The surface covered by this binder is mostly greasy: a patch of strand and loop residues, rich in methionine, leucine, valine and aromatic side chains, with one arginine and one glutamate set among them. It belongs to a DUF5348 domain-containing protein from Effusibacillus lacus, and the sequence shown may be only one domain of that protein.

The target: MVNELRYRPSAKRWHAYRNGLYECPLHCGNLLAIQIGDGYFPCRLELDADWYVEIGETKLRLHPKTVYRAMLLF

The binder is a nanobody, a single antibody domain that reaches its target mainly through three loops, CDR1, CDR2 and CDR3. Residues are numbered straight along each chain as shown, not by an antibody scheme.

The starting binder: EVQLVESGGGLVQPGGSLRLSCAASGRTSSIYFMAWFRQAPGQEREFVAGINRRGDFTLYADSVRGRFTNSRDNSKNTLYLQMNSLRAEDTAVYYCAAVGEGSEGWIQRGSFYDYWGQGTLVTVSS

Computed backbone of the complex, before any changes:
């Protein structure tokens, strides 16, 4: 079961949950494999003004109200 | 460098079970994801199962979900693939693969992985 990544405004940080239960906070530099369709693509979580992930050479800004599904690789 | 050695392959009847092992040695502390792939004659190598470093997530190909179980033995630095309810289409050479650095692309694709074993043959036949 993958983690659900949710933004916590009070902490200004993304947190990882599994099956609805809190597991850990996320930090800059954390390696993830984000779910896109039925596949998993490695990316790195970063913060520069806003949170984003680096997917290959592309930077994708994370939307605070979106729940992302990902595997933790750290 | 990391070395991966698979074992446990063999001949089994349909419906039977086998347990594959992948012994990792060398600079294994850099490995953050490991997987099993398989290749049947004339086919492309395909993803079977993967597991992250934390060991808290195992990914399966749809064709094996519910029949195969990926697991780790922390004391032996060894990855296992328990294969149950084997079918003729499971016949293939099974490869262990690992990644430690800088790879790009989908984790279900072989090009993601840095290190490969030599493979172990599984034959499912009457």
């Amino acid at each position: 079961m993958v983690n659900e990544l949710r933004y916590r405004p009070s902490a200004k940080r993304w947190h990882a949950y599994r099956n609805g239960l809190y597991e850990c906070p996320l930090h800059c530099g954390n390696l993830l494999a984000i779910q896109i369709g039925d596949g998993y693509f490695p990316c790195r979580l970063e913060l520069d003004a806003d949170w984003y992930v680096e997917i290959g050479e592309t930077k994708l800004r994370l939307h605070p109200k979106t729940v992302y599904r990902a595997m933790l690789l750290f | 460098e990391v070395q991966l050695v698979e074992s446990g392959g063999g001949l089994v009847q349909p419906g039977g079970s086998l347990r594959l092992s992948c012994a990792a040695s060398g600079r294994t502390s850099s490995i953050y994801f490991m997987a099993w792939f398989r290749q049947a004659p004339g086919q492309e190598r395909e993803f079977v199962a993967g597991i992250n470093r934390r060991g808290d997530f195992t990914l399966y190909a749809d064709s094996v979900r519910g029949r195969f179980t990926n697991s780790r033995d922390n004391s032996k630095n060894t990855l296992y693939l328990q294969m149950n309810s084997l079918r003729a289409e499971d016949t293939a050479v099974y490869y262990c693969a690992a990644v430690g650095e800088g790879s790009e692309g989908w984790i279900q694709r072989g090009s993601f992985y840095d290190y490969w074993g030599q493979g172990t043959l599984v034959t499912v036949s009457s």

No one has measured binding for this document; the structures and the effects of every substitution alike are computed.

In the starting model, CDR1 of the binder places Y32 and F33 against the target's L73, with Y32 also touching L31 and F33 touching M71. In CDR2, F57 spreads over the target's M1, V2, Y40 and M71, L59 rests on Y40, and R54 lies on L72 and F74. The binder's D56 pairs with the oppositely charged R18 of the target, though the target's acidic E23 is close by. The side chain of N52 hydrogen-bonds to the backbone of L72. CDR3 supplies W106, which covers I36, G39, Y40 and F41; I107, which shares a backbone-to-backbone hydrogen bond with Y40; Q108, whose side chain bonds to the backbone of D38 and Y40; and F112, which sits on P42. This design is the first template. Each trial changes the current template, and a variant replaces it only when it is predicted to be better.

Take G to L at position 105, in the binder's CDR3: is the variant better, worse or a tie? Worse, by prediction, so the template stays. G105 has no side chain and only grazes the target's F41 and P42. With L105 the model no longer places this residue reliably, so no new contact can be credited to it. A likely reason is size: a bulky side chain may not fit where glycine did.

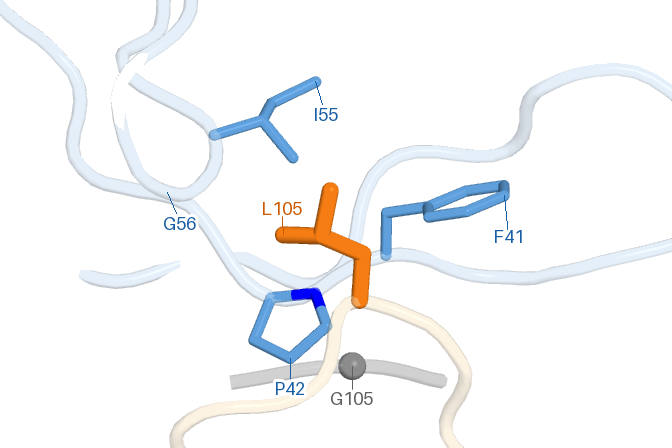
Close-up of G to L at position 105, with the old side chain in gray, the new one in orange and the target's F41, P42, I55 and G56 in blue. In every panel, a dashed line is a polar contact in that particular model; the text goes by what most predictions agree on, which may be fewer bonds.

How would you characterise the effect of L to Y at position 59, in CDR2, on binding to the target? Unfavourable: predicted binding suffers, and the template is kept. L59 is a compact greasy residue resting on the target's Y40. The model finds no dependable position for Y59, so the old contact cannot be counted on. Perhaps the larger, partly polar tyrosine suits this spot less well than leucine.

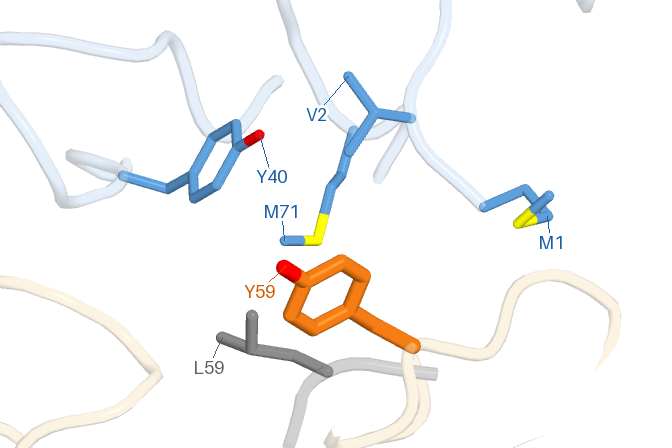
Close-up of L to Y at position 59, with the target's M1, V2, Y40 and M71.

Does I to L at position 107, in CDR3, improve complementarity at the interface? No, predicted binding is about unchanged, and the template stays as it was. I107 touches the target's Y40 and M71 and shares a backbone hydrogen bond with Y40. L107 keeps all of that and adds a contact with P42, while the binder's D56 loses its packing against R18. The two side chains are equally greasy and the same size, which probably explains why so little changes.

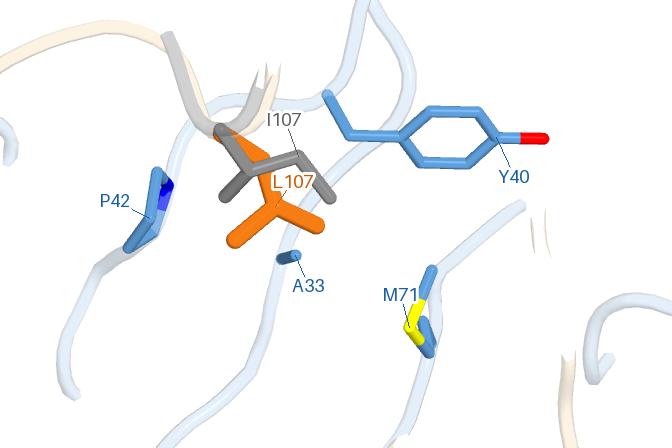
Close-up of I to L at position 107, with the target's A33, Y40, P42 and M71.

Does F to L at position 33, in CDR1, help or hurt? It helps: the variant is predicted to bind better and becomes the new template. F33 lies against the target's M71 and L73. L33 keeps M71 but gives up L73, and elsewhere the binder's F57 lets go of Y40. On paper that is a loss of contact, so the contacts do not explain the gain.

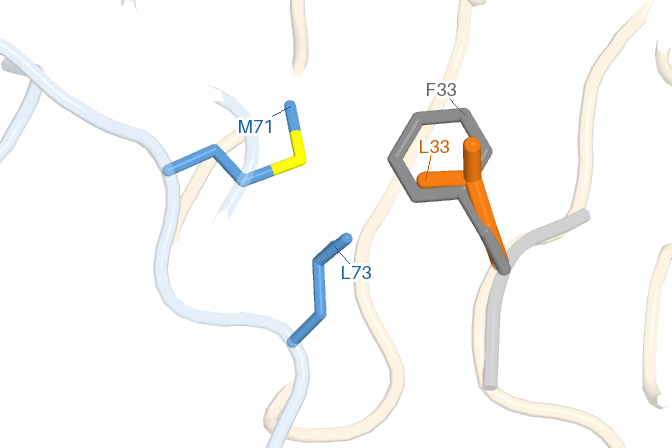
Close-up of F to L at position 33, with the target's M71 and L73.

With L33 now in the template, is the L to V variant at that position a stronger or weaker binder? Weaker, the prediction says, and L33 is retained. L33 touches the target's M71, whereas V33 has no position the model can vouch for. Valine is just as greasy but shorter, so it may not fill the space beside M71 as well.

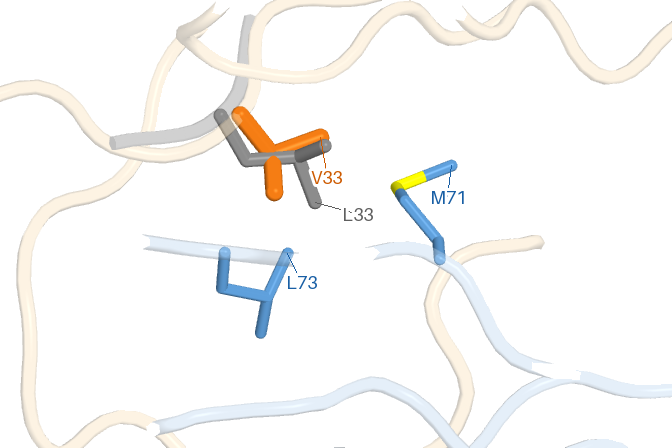
Close-up of L to V at position 33, with the target's M71 and L73.

Is binding preserved, improved or reduced following L to M at position 59? Much reduced, according to the prediction; the template does not change. L59 again starts out resting on the target's Y40, and the model cannot settle M59 there. Methionine is greasy too, so loss of greasiness is not the answer. Its longer, unbranched chain may simply fill the spot less well than leucine does.

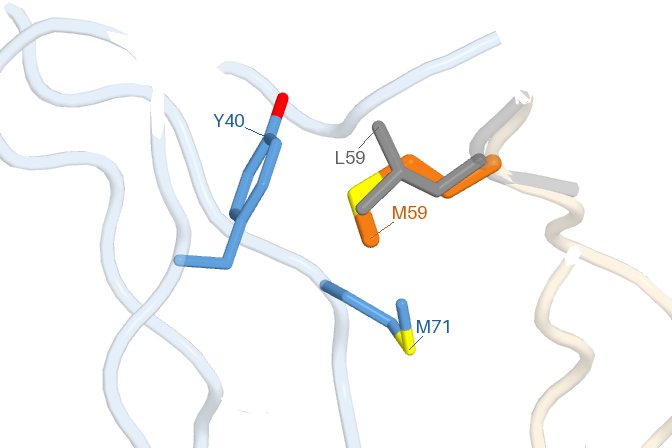
Close-up of L to M at position 59, with the target's Y40 and M71.

Better, worse or a tie: which tag fits R to I at position 54, in CDR2? Worse, as predicted, and R54 stays in the template. In the current template this arginine forms a salt bridge with the target's E23. I54 is not placed with any confidence, and whatever its position, it has no charge to offer. Losing the attraction between opposite charges is the probable cost.

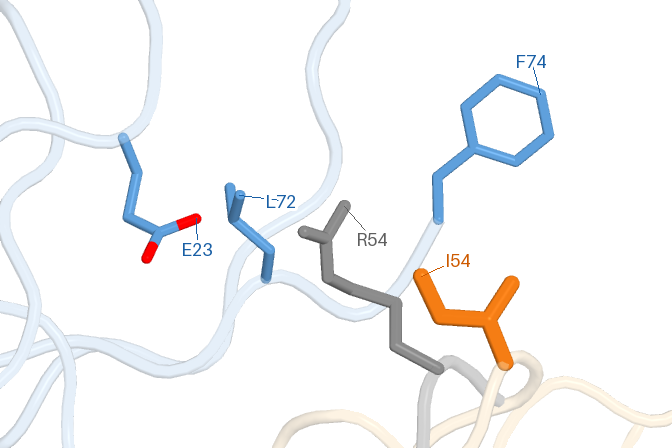
Close-up of R to I at position 54, with the target's E23, L72 and F74.

What does G to R at position 105 do to binding? The effect is strongly unfavourable in the prediction, and the template is unchanged. G105 makes only a glancing contact with the target's F41 and P42. The model gives R105 no trustworthy place at the interface. A long, charged side chain next to a greasy phenylalanine and proline is a poor match, which may be why the predicted loss is large.

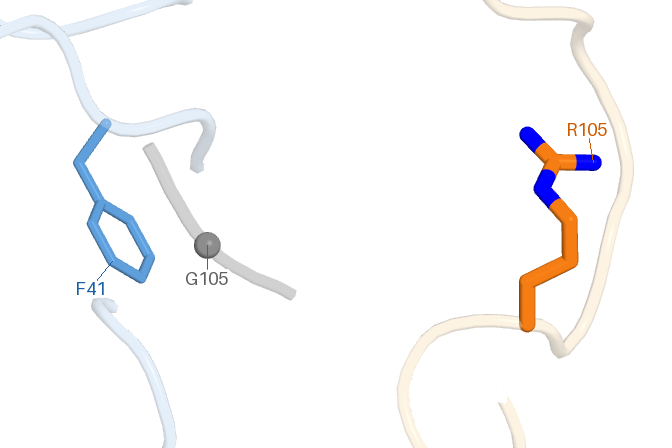
Close-up of G to R at position 105, the variant laid onto the earlier design's pose, with the target's F41.

Would Q to T at position 108, in CDR3, make the binder more complementary to the target? No, predicted binding worsens, and the template is kept. The side chain of Q108 hydrogen-bonds to the backbone of the target's D38 and Y40, and it also lies against G39. None of this can be confirmed for T108, whose placement is uncertain. Threonine is polar as well, but shorter, so it may fail to reach the same partners.

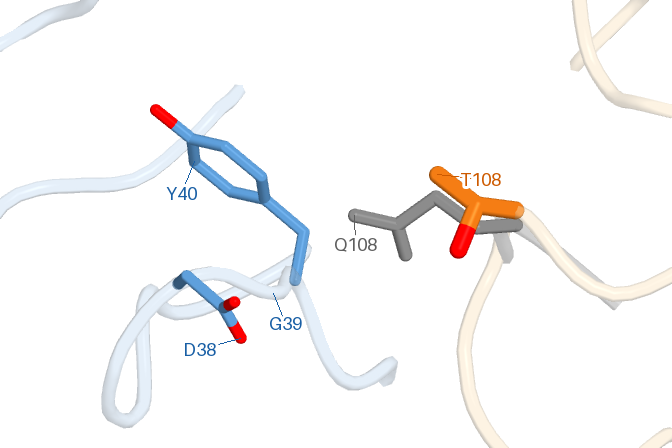
Close-up of Q to T at position 108, with the target's D38, G39 and Y40.

At position 59, does L to G help or hurt? It hurts badly in the prediction, leaving the template as it was. L59 offers the target's Y40 a greasy surface; G59 has no side chain to offer, and the model does not place it reliably. The missing greasy contact is the likeliest cause.

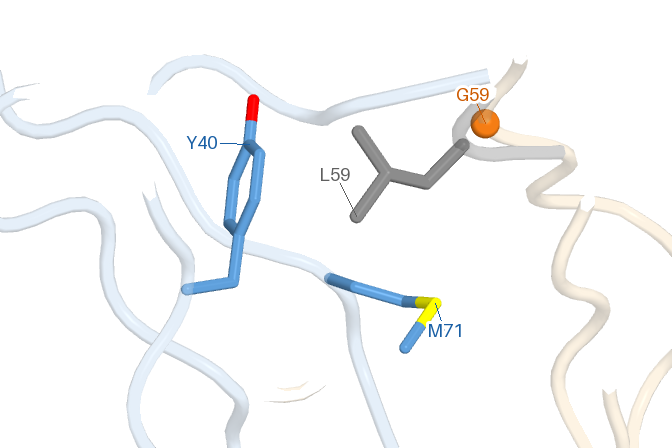
Close-up of L to G at position 59, with the target's Y40 and M71.

Set against the template, is the L to M variant at position 33 the stronger or the weaker binder? The weaker, by prediction, so L33 remains. Here the model does place the new residue, and M33 touches the target's M71 just as L33 does. The listed contacts are the same before and after, so they do not account for the drop.

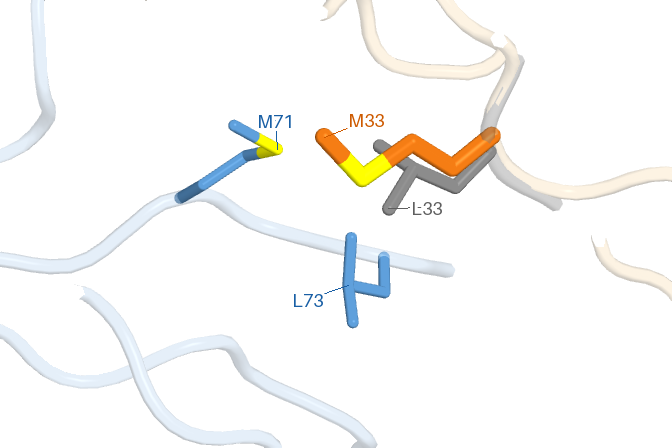
Close-up of L to M at position 33, with the target's M71 and L73.

Does binding hold, improve or fall when W becomes R at position 106, in CDR3? It falls a long way in the prediction, and the template stands. W106 is a broad aromatic residue covering the target's I36, G39, Y40 and F41. R106 has no well-defined place in the model. Swapping a large greasy ring system for a charged chain probably forfeits much of what this mostly greasy patch offers.

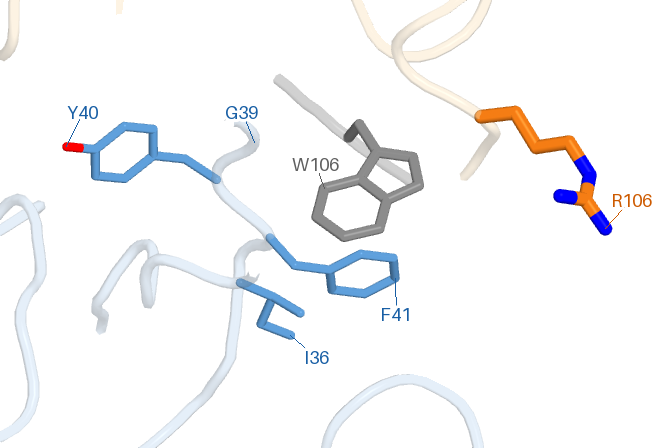
Close-up of W to R at position 106, the variant laid onto the earlier design's pose, with the target's I36, G39, Y40 and F41.

How should F to G at position 57, in CDR2, be tagged: better, worse or a tie? Better, and by a wide margin in the prediction; this variant becomes the new template. F57 lies on the target's M1, V2 and M71, while G57 merely brushes M1, R18 and M71. In exchange, the neighbouring T58 of the binder gains two hydrogen bonds with M1, one between the two backbones and one from its own side chain to the backbone of M1. Removing the bulky ring may be what lets T58 come close enough.

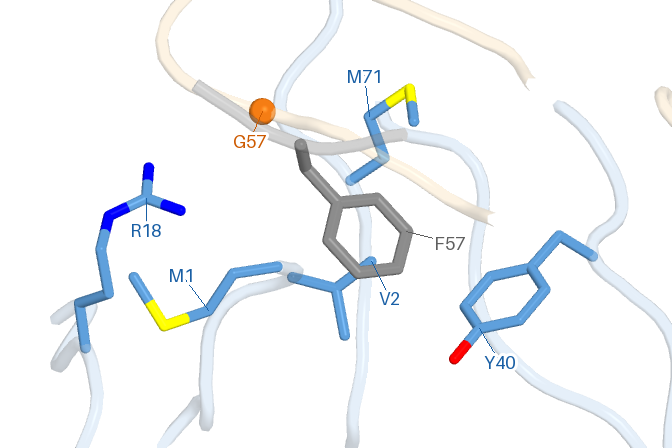
Close-up of F to G at position 57, with the target's M1, V2, R18, Y40 and M71.

Position 57 now holds glycine. What is the effect of G to Y there? Highly unfavourable, the prediction says, and G57 is kept. Y57 is far from idle: it touches the target's N3, R18, E23, M71 and L72, and hydrogen-bonds to E23. Yet the binder's N52 loses its contact with M71, and D56 loses its salt bridge with R18, although it also moves out of the uncomfortable neighbourhood of E23. The large side chain may be displacing its neighbours, at a cost greater than its own contacts repay.

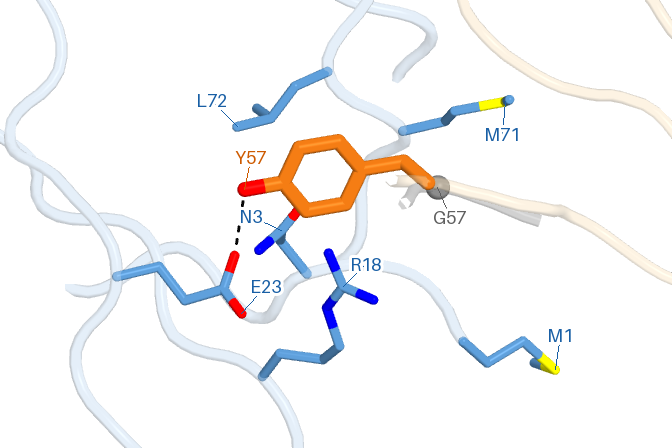
Close-up of G to Y at position 57, with the target's M1, N3, R18, E23, M71 and L72.

Is the fit to the target improved by L to F at position 33, which restores the starting residue in a template that now has G57? No, predicted binding worsens, and L33 stays. F33 touches both M71 and L73 of the target, where L33 touches only M71. More contact comes with a poorer prediction, so the contact list again gives no explanation.

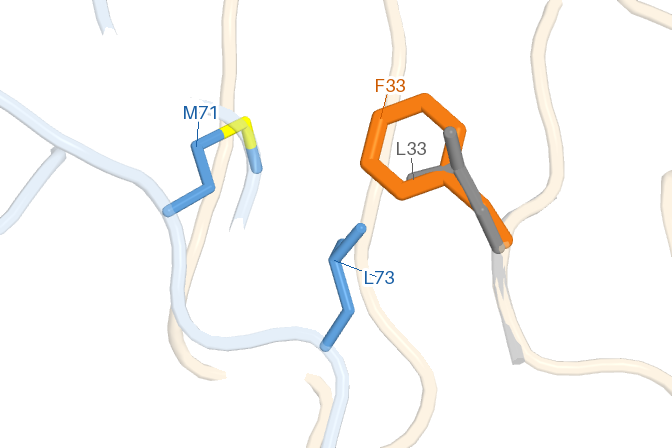
Close-up of L to F at position 33, with the target's M71 and L73.

Help or hurt: which is it for G to S at position 105? Help, in the prediction, and S105 enters the template. The contacts barely move. G105 grazes the target's Y40, F41 and P42, and S105 grazes F41 and P42 alone. Nothing in these contacts explains the gain; serine's small size may at least let it be tolerated here.

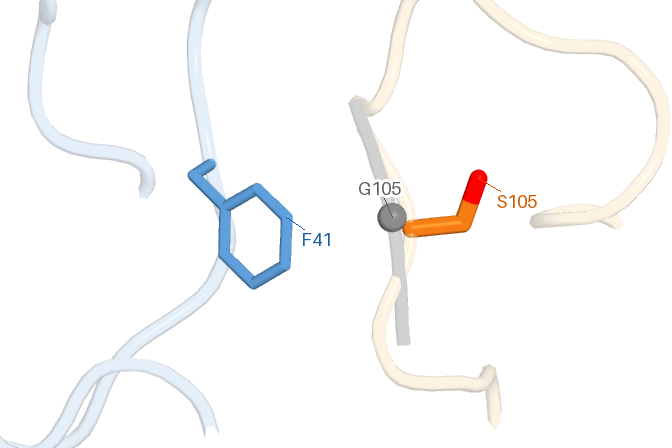
Close-up of G to S at position 105, with the target's F41.

With S105 in place, G to Y at position 57 comes up again: is this variant stronger or weaker than the new template? Much weaker, as predicted, and the template keeps G57. Y57 touches the target's N3, R18, E23 and L72 and hydrogen-bonds to E23. As before, N52 loses M71, and D56 loses both its salt bridge with R18 and its closeness to E23. This time the whole binder also shifts on the target. The bulk of tyrosine again seems to disturb more than it adds.

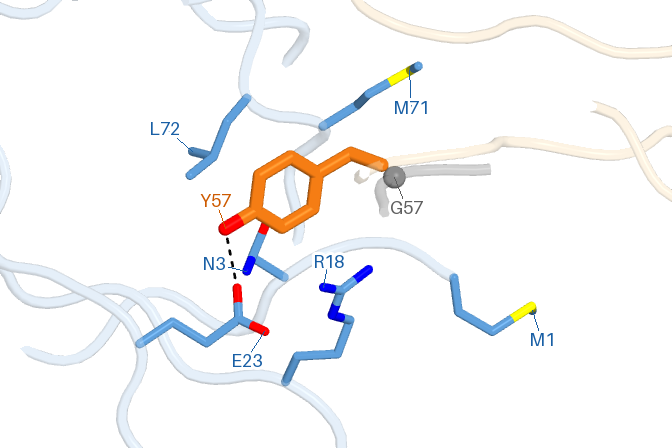
Close-up of G to Y at position 57, with the target's M1, N3, R18, E23, M71 and L72.

The best design overall is therefore the template carrying L33, G57 and S105, and it is predicted to bind far better than the starting binder.

The final binder: EVQLVESGGGLVQPGGSLRLSCAASGRTSSIYLMAWFRQAPGQEREFVAGINRRGDGTLYADSVRGRFTNSRDNSKNTLYLQMNSLRAEDTAVYYCAAVGEGSESWIQRGSFYDYWGQGTLVTVSS

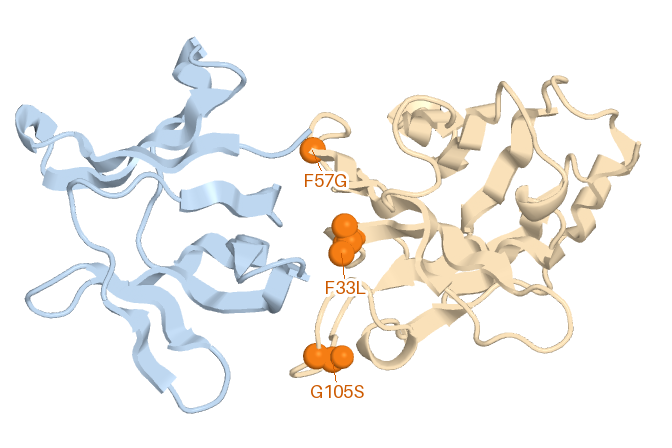
The whole final complex, with the target in pale blue, the binder in pale orange and the side chains that differ from the start as orange spheres.

What, then, does this target want from a binder? The model of the final complex is only moderately confident, so these lessons are what the predictions favor, not established facts.

In CDR3, they favor a broad aromatic residue at position 106, over the target's I36, G39, Y40 and F41; arginine there is predicted to be very costly. Next to it, position 107 accepts either isoleucine or leucine, both greasy and both able to keep the backbone bond with Y40. Position 108 favors glutamine, whose side chain reaches the backbone of D38 and Y40, over the shorter threonine. Position 105 favors something small: serine is predicted to beat glycine, while leucine and arginine both lose.

In CDR2, leucine is the best residue tried at position 59, against Y40; tyrosine, methionine and glycine all fall short, so greasiness alone is not enough. Position 54 favors arginine, which can pair with E23, over isoleucine. Position 57 favors glycine, which leaves room for T58 to bond with M1 and for D56 to pair with R18. Avoid large aromatic residues there, even when they appear to make more contacts of their own.

In CDR1, position 33 favors leucine beside M71. Valine, methionine and phenylalanine are all predicted to be worse, and the contacts do not fully say why. Y32, N52, D56, T58 and F112 also touch the target in the final model, but none of them was varied, so their importance remains untested. The broader lesson is to match greasy with greasy and charge with opposite charge, keep side chains small where the loops run close to the target, and not to judge a substitution by its number of contacts alone.